# Side-chain changes in a minibinder directed at an Autographiviridae ATPase

A surface that mixes nonpolar side chains, charged groups and exposed backbone poses a chemical problem: a binder must exclude water from some parts while supplying polar partners to others. The site considered here, formed by a helix, neighboring strands and a loop near the C terminus, belongs to an ATPase from an unclassified Autographiviridae virus, possibly represented by a single domain. All structures and binding effects below were computed, and none is an experimental finding.

Target sequence: MKPTLYIIRGLPGSGKSTLAAHIVSGYAERDLNAITVEAEQFFVSSNGHKETYSFDRRFLGAAHDECYGRTMRYLRSGYSVVVANTFSTQREVDRYLTGLERTGMNKTVDVQIIKCVGKFRSPHRVPSRAIEKMKDRWQDVPNEVTFNGDLA

Starting minibinder (89 residues): MKSSNINTKVYLPKKDGSEAKAYIQYNPSNGKFLIILKPKKDGFVVLSVDPEKDIDLDDFKEFLSDEVLKKFKKFLKELGKELKKEFKK

Backbone model:
Amino acid sequence: MKPTLYIIRGLPGSGKSTLAAHIVSGYAERDLNAITVEAEQFFVSSNGHKETYSFDRRFLGAAHDECYGRTMRYLRSGYSVVVANTFSTQREVDRYLTGLERTGMNKTVDVQIIKCVGKFRSPHRVPSRAIEKMKDRWQDVPNEVTFNGDLA
Amino acid sequence: MKSSNINTKVYLPKKDGSEAKAYIQYNPSNGKFLIILKPKKDGFVVLSVDPEKDIDLDDFKEFLSDEVLKKFKKFLKELGKELKKEFKK
Repeated sequence: MKPTLYIIRGLPGSGKSTLAAHIVSGYAERDLNAITVEAEQFFVSSNGHKETYSFDRRFLGAAHDECYGRTMRYLRSGYSVVVANTFSTQREVDRYLTGLERTGMNKTVDVQIIKCVGKFRSPHRVPSRAIEKMKDRWQDVPNEVTFNGDLA
Repeated sequence: MKSSNINTKVYLPKKDGSEAKAYIQYNPSNGKFLIILKPKKDGFVVLSVDPEKDIDLDDFKEFLSDEVLKKFKKFLKELGKELKKEFKK
């Protein structure tokens, strides 16, 4: 079975992290290796008891670079990877697709692009101004499928 | 974004005699399906398929017999043809 890169995109609160957790659980229930990778993880710190979240806009570029790098390393190790970011633009998605192509993993890794459009609680507050900028810049991506969160 | 009225939910018999729910969501912009199978407790098995191309359901074979997979593939192809007609101008 080939590793899969899941690119999960959507606005904050659209259900990305919830879907990602269910996908990883599906791999775990089959004794297969999978992991969720998010740029927001860069801002999470743990002292063994509690996790704290400290967003800093100055490090957004570094957070996304680190997310991309971890994604490529896990895929090379044979893990399926669920990357759950806003991915507002086609350029952000293309970074990962180009990364697969340049490493030759485009031949050994399957790709699924999923746009989340649901309304869920966000684990971190995002200013409404930032959300409006994401909506304004939103670009649909070729070959994506839509997940609306309705599983009742 | 609009997603209502393009969702389909089906129940598929599993190898163990129980039932799995499959959620099928159609993207009218490209004609592709998102398929989510919930075979056990919390885990999803997720596939993106194009019903106009070869449909690979290998990720479901652990839970669904070859007979069920063949019928489901045929159903997806027929559903894709119907939805394409409905969204054609």

Each design was made from the current lead, initially the starting minibinder, and compared with it. Changed residues always belong to the binder, and the residues they contact belong to the target.

## 1. N7Q and F63Y

Asn7, in the binder's first strand, hydrogen-bonded to Asn148, and Phe63, in its helix, packed against Arg30. Together, N7Q and F63Y left predicted binding essentially unchanged, and the starting design remained the lead. Gln7 bonded to the Asp150 backbone instead, while Tyr63 kept the Arg30 contact. Trading one hydrogen bond for another and conserving an aromatic ring probably altered little.

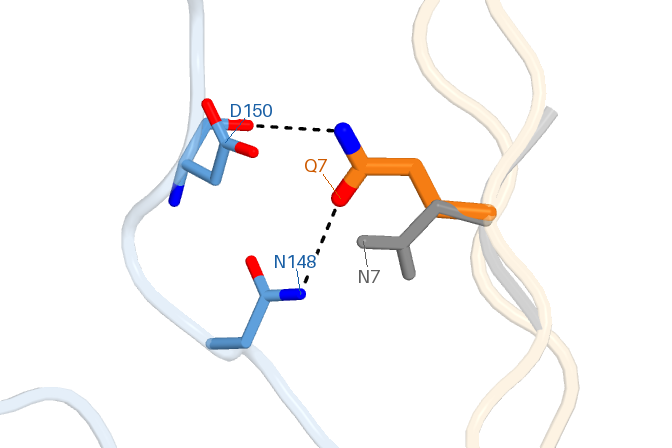
N7Q near target Asn148 and Asp150, with the old side chain gray, the new one orange and target residues blue. Only one of the repeated predictions is pictured each time, with dashes for its possible hydrogen bonds; the discussion ignores those that don't recur across predictions.

## 2. N5S and G43A

Both positions lay in loops: Asn5 had no steady contact, and the Gly43 backbone hydrogen-bonded to Glu29. Relative to the current lead, N5S with G43A seemed to favor complex formation in the model, and both were carried forward. Ser5 also lacked a steady partner, but Ala43 packed against Ser25. Binder Lys40 gained a salt bridge to Glu29, while binder Asp42 lost its backbone bond to that residue. The added methyl group and charge pair may explain the gain, although neither change was tested alone.

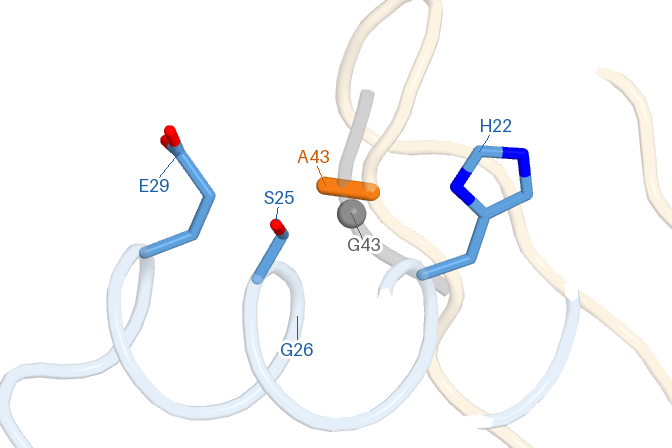
G43A beside target His22, Ser25, Gly26 and Glu29.

## 3. K21I, Y23N, F33L and V46M

Among these strand residues, Lys21 and Phe33 only grazed Ala152 and Val145, respectively. Tyr23 packed on Leu151 and bonded to its backbone, while Val46 packed on Ile23 and made a backbone bond to Gln112. The four changes lowered predicted affinity, and none was kept. Met46 extended its packing to Leu19, Ile114 and Phe147, but Asn23 lost the hydrogen bond, and Ile21 and Leu33 had no steady contact. Contacts also appeared elsewhere, so the interface alone does not readily explain the decline.

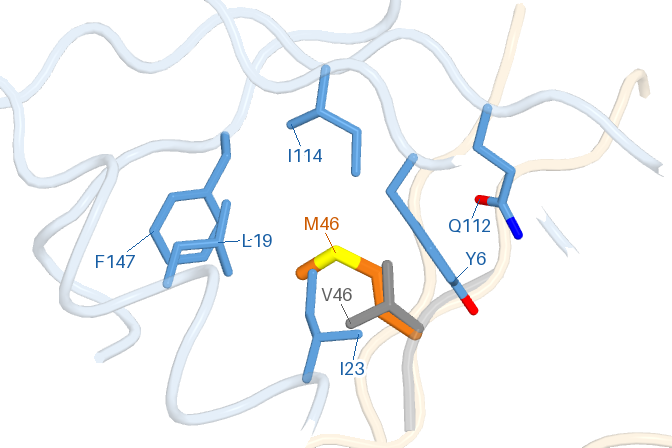
V46M among target Tyr6, Leu19, Ile23, Gln112, Ile114 and Phe147.

## 4. Q25R, A43R, F44M and V46T

Gln25, in the second strand, packed on Phe147 and hydrogen-bonded to Asn148. Ala43 touched Ser25; Phe44 packed on Leu19, His22 and Leu151 and shared a backbone bond with His22; Val46 lay against Ile23. The changes greatly weakened predicted binding and were discarded. No reliable arrangement of the complex emerged. Two bulky cations and a hydroxyl group may have been poorly accommodated at these packing positions, but their effects could not be separated.

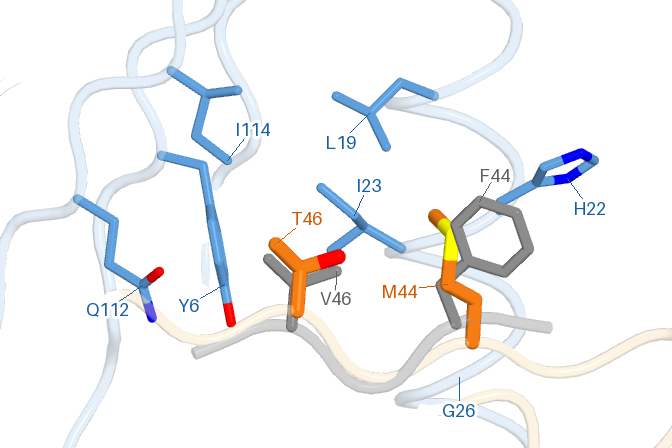
F44M and V46T laid onto the earlier pose, near target Leu19, His22, Ile23 and Ile114.

## 5. K32Y, S48K, D59Q and E62D

In the sheet, Lys32 bonded to the Asn143 backbone and packed on Asn143 and Val145, while Ser48 contacted Gln112 and Val145. In the helix, Asp59 brushed Arg30 and Glu62 packed against it. Compared with the lead, the four changes were predicted to favor complex formation, and this design took its place.

Tyr32 and Asp62 broadly preserved the earlier contacts, and Lys48 added a bond to the Asn143 backbone. Gln59 packed on Met1 and hydrogen-bonded to Arg30 through both side chain and backbone. Binder Gln25 also gained a bond to the Thr146 backbone. Longer polar side chains at 48 and 59 plausibly reached partners that the shorter ones could not.

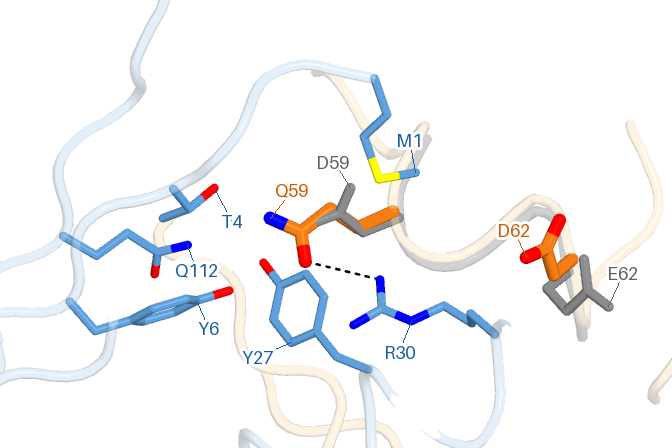
D59Q and E62D near target Met1, Tyr27 and Arg30.

## 6. S5K and K9Y

Ser5 by now hydrogen-bonded to Asn148, whereas Lys9, in the first strand, only skimmed Ala152. With the current lead as the baseline, S5K and K9Y lowered predicted affinity, and the lead was retained. Neither new residue held a steady contact. Loss of the short serine's hydrogen bond is one likely contributor.

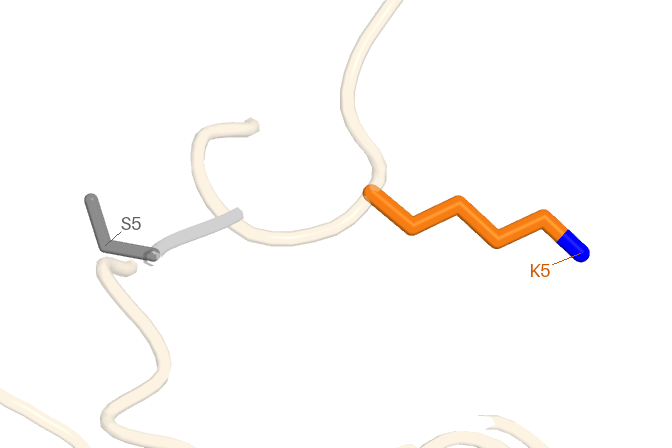
S5K with the old binder laid onto the new pose, where no target residue is close enough to be drawn.

## 7. L34E and F63L

Leu34, in the third strand, packed against Ile114, Val145 and Phe147, and Phe63 rested on Arg30. L34E with F63L sharply weakened predicted binding and was not adopted. The complex could not be modelled with confidence. A carboxylate against three nonpolar side chains would shed water without gaining a partner, although removal of the ring at 63 may also have mattered.

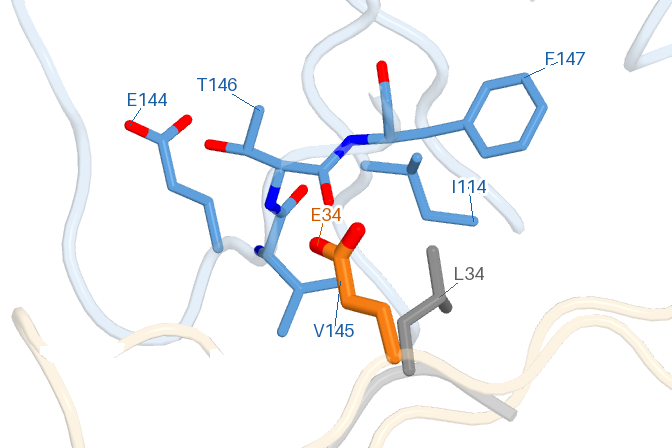
L34E laid onto the earlier pose, facing target Ile114, Val145 and Phe147.

## 8. L34I and V45D

Leu34 covered the same nonpolar patch, and Val45, in the fourth strand, packed on Arg30. Relative to the lead, L34I with V45D seemed to disfavor complex formation strongly in the model, and both were dropped. No dependable pose was obtained. Isoleucine is nonpolar but branches nearer the backbone, so it may have fitted differently. Aspartate, despite the nearby arginine, favors strands poorly and removes nonpolar surface. Either could have been responsible.

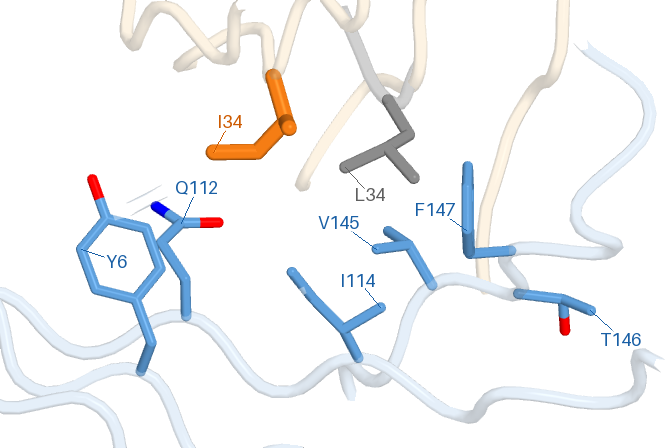
L34I near target Gln112, Ile114, Val145 and Phe147.

## 9. Q25E and V46H

Gln25 bonded to the backbones of Thr146 and Asn148, while Val46 contacted Ile23 and Gln112. Against the lead, Q25E and V46H lowered predicted affinity steeply, and neither was kept. The binder had no well-defined placement. Glutamate lacks glutamine's hydrogen-bond donor, and histidine brings a larger, polar ring to a nonpolar contact; both are plausible liabilities.

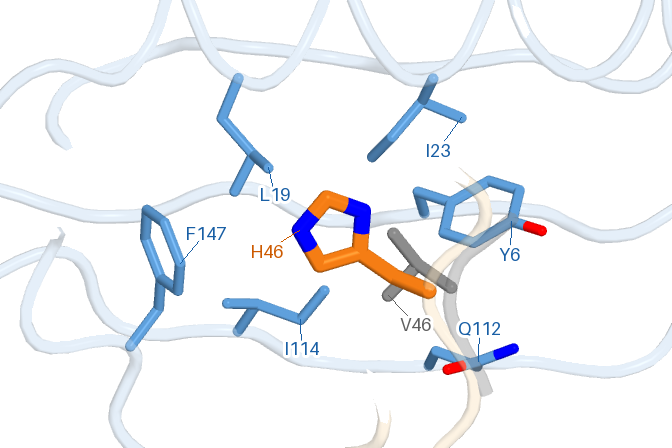
V46H laid onto the earlier pose, among target Leu19, Ile23, Gln112 and Ile114.

## 10. N30G and L34P

Asn30, in a loop, bonded to the Glu144 backbone, and Leu34 packed on Ile114, Val145 and Phe147. N30G with L34P severely weakened predicted binding, leaving the lead in place. The modelled complex was too uncertain to assign contacts. Proline lacks a backbone NH and may have distorted the strand as well as reducing its packing, while glycine removed a hydrogen-bonding side chain.

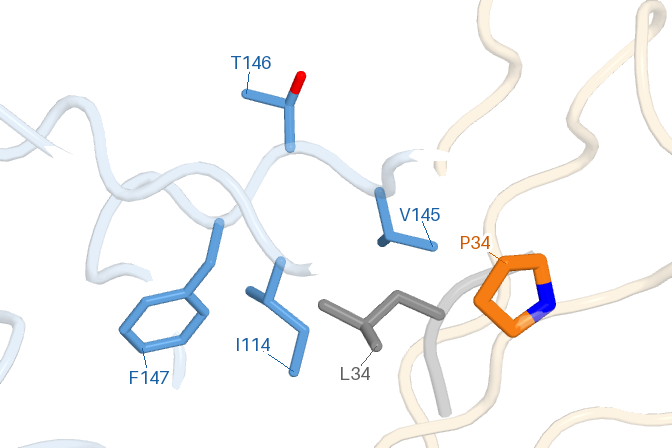
L34P near target Ile114, Val145, Thr146 and Phe147.

## 11. Q25I and F44V

Gln25 made its bonds to the Thr146 and Asn148 backbones, and the loop residue Phe44 packed on Leu19, His22 and Leu151. Relative to the current lead, Q25I with F44V appeared to favor the modelled complex, and this design became the lead.

The binder shifted on the target. Ile25 packed on Val145 and Phe147, while Val44 kept the backbone bond with His22 and packed on His22 and Ile23. Binder Ser5 and Asn7 gained bonds to the Thr146 backbone; binder Tyr23 lost Leu151, and binder Asn30 lost Glu144. Better coverage of the nonpolar strand surface, perhaps helped by a smaller residue at 44, may have outweighed those losses.

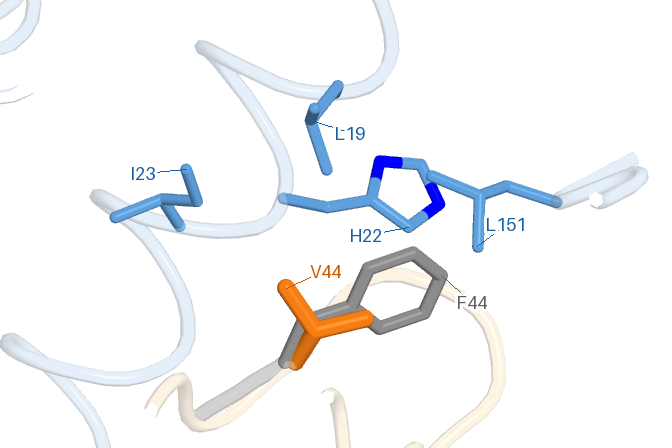
F44V beside target Leu19, His22, Ile23 and Leu151.

## 12. D42L and V45Q

The loop residue Asp42 bonded through its backbone to Ser25, and Val45 packed on Arg30. D42L with V45Q kept predicted affinity near baseline, so the lead stood. Leu42 only grazed His22 and Ser25, whereas Gln45 preserved the Arg30 contact. Binder Gln59 gained packing on Arg30, and binder Ser5 and Leu34 each lost a packing contact. These small differences may have offset one another.

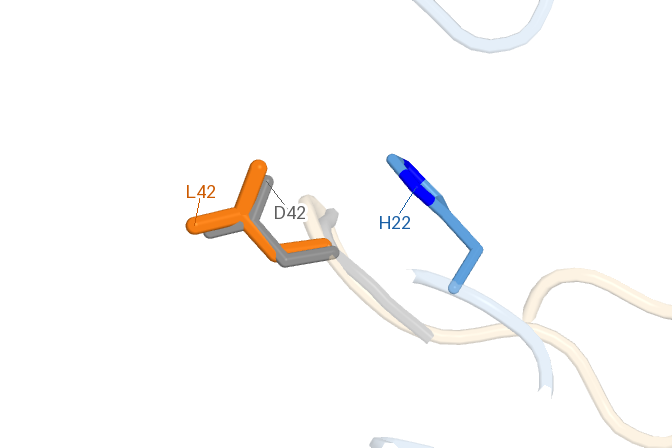
D42L next to target His22.

## 13. S29Q and D62L

Ser29, in a loop, had no steady partner, and Asp62 made only marginal contact with Arg30. S29Q with D62L strengthened predicted binding, and both were carried forward. Gln29 reached the Asn143 backbone with a hydrogen bond, and Leu62 packed on Arg30. Arginine's chain offers nonpolar surface as well as a charged tip, which may suit leucine, but the credit could not be divided between the changes.

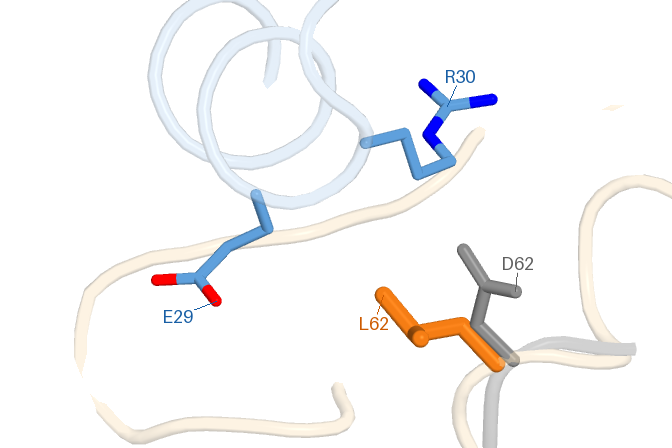
D62L beside target Glu29 and Arg30.

## 14. N7R and V45L

Asn7 bonded to the Thr146 backbone and packed on Asn148, while Val45 lay against Arg30. Compared with the lead, N7R and V45L were predicted to disfavor complex formation, and they were set aside. Arg7 bonded to Asn148 instead, and Leu45 touched both Gly26 and Arg30. Binder Ser5, Leu34 and Gln59 lost packing on Val145, Gln112 and Met1, respectively, suggesting that the larger side chains loosened the fit elsewhere.

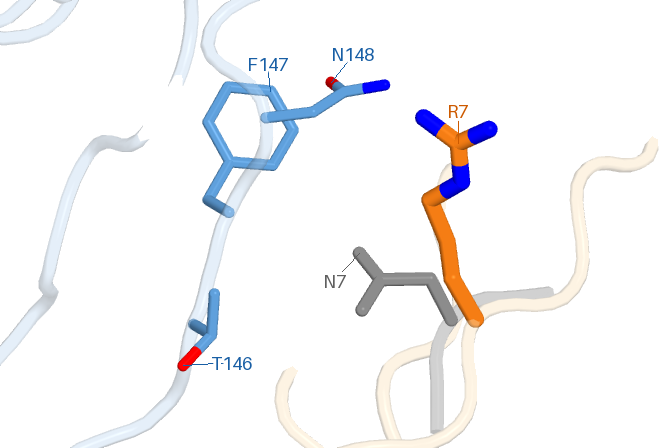
N7R near target Thr146, Phe147 and Asn148.

## 15. K21L, L34Q, V44F and V46D

Lys21 bonded to the Asp150 backbone, and Leu34 packed on Gln112, Ile114 and Val145. Val44 contacted His22 and Ile23, and Val46 packed on Tyr6 and Ile23. With the lead as the baseline, these changes greatly lowered predicted affinity, and none was retained. No credible pose resulted. Polar groups at the nonpolar positions 34 and 46 were the likeliest cause, although the lysine bond was also removed and phenylalanine may no longer have suited the shifted binder.

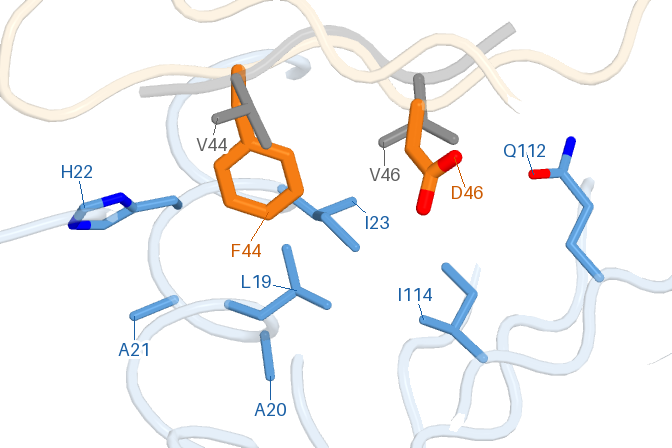
V44F and V46D laid onto the earlier pose, near target Leu19, His22, Ile23 and Ile114.

## 16. K21F and F63V

Lys21 held its bond to the Asp150 backbone, and Phe63 now packed on Glu29. K21F with F63V weakened predicted binding and was not adopted. Phe21 merely brushed Asp150 and Leu151, and Val63 had no steady contact. A new backbone bond from binder Lys41 to His22 apparently did not compensate for losing a hydrogen-bond donor and the ring's reach.

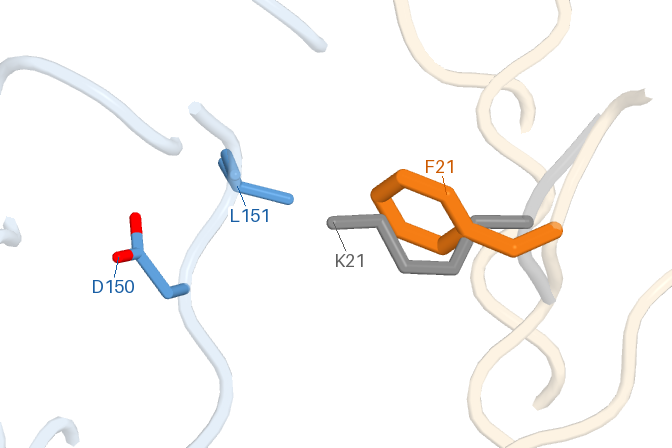
K21F near target Asp150 and Leu151.

## What the predictions favor

Design 13 was the best overall, with a confidently modelled interface and far better predicted binding than the start. It carried N5S, Q25I, S29Q, K32Y, G43A, F44V, S48K, D59Q and E62L.

Final sequence: MKSSSINTKVYLPKKDGSEAKAYIIYNPQNGYFLIILKPKKDAVVVLKVDPEKDIDLDQFKLFLSDEVLKKFKKFLKELGKELKKEFKK

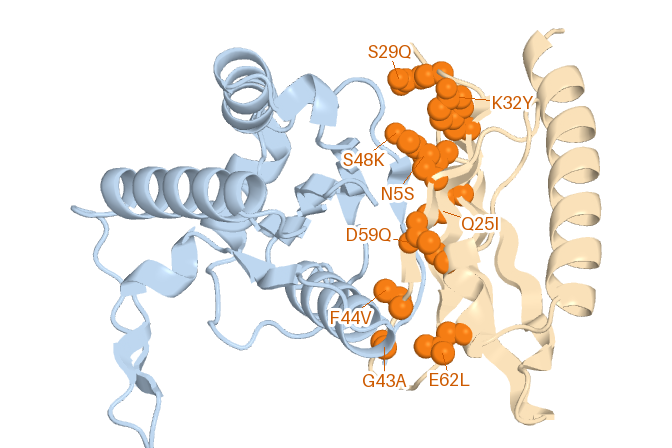
The final complex, with the target pale blue, the binder pale orange and side chains that differ from the start shown as orange spheres.

Because changes were always made in groups, preferences at single positions remain inferences. The predictions favor a nonpolar center, with binder Ile25, Leu34 and Ile36 covering target Ile114, Val145 and Phe147, and binder Val44 and Val46 against target Ile23. Every design that replaced Leu34 or Val46 fared worse, even when the replacement was nonpolar.

Around this center, they favor hydrogen-bonding side chains directed at the target's backbone: binder Ser5 and Asn7 to Thr146, Lys21 and Tyr23 to Asp150, Gln29 to Asn143, Lys38 to Leu151 and Lys48 to Val111. Along the target helix, they favor a small Ala43 against Ser25, a Lys40 salt bridge and an aromatic residue at 63 against Glu29, and Val45, Gln59 and Leu62 around Arg30.

The changes to avoid, on these predictions, are charge at binder position 25, polar residues at 34 or 46, proline or aspartate at the strand positions 34 and 45, respectively, and nonpolar replacements for Lys21.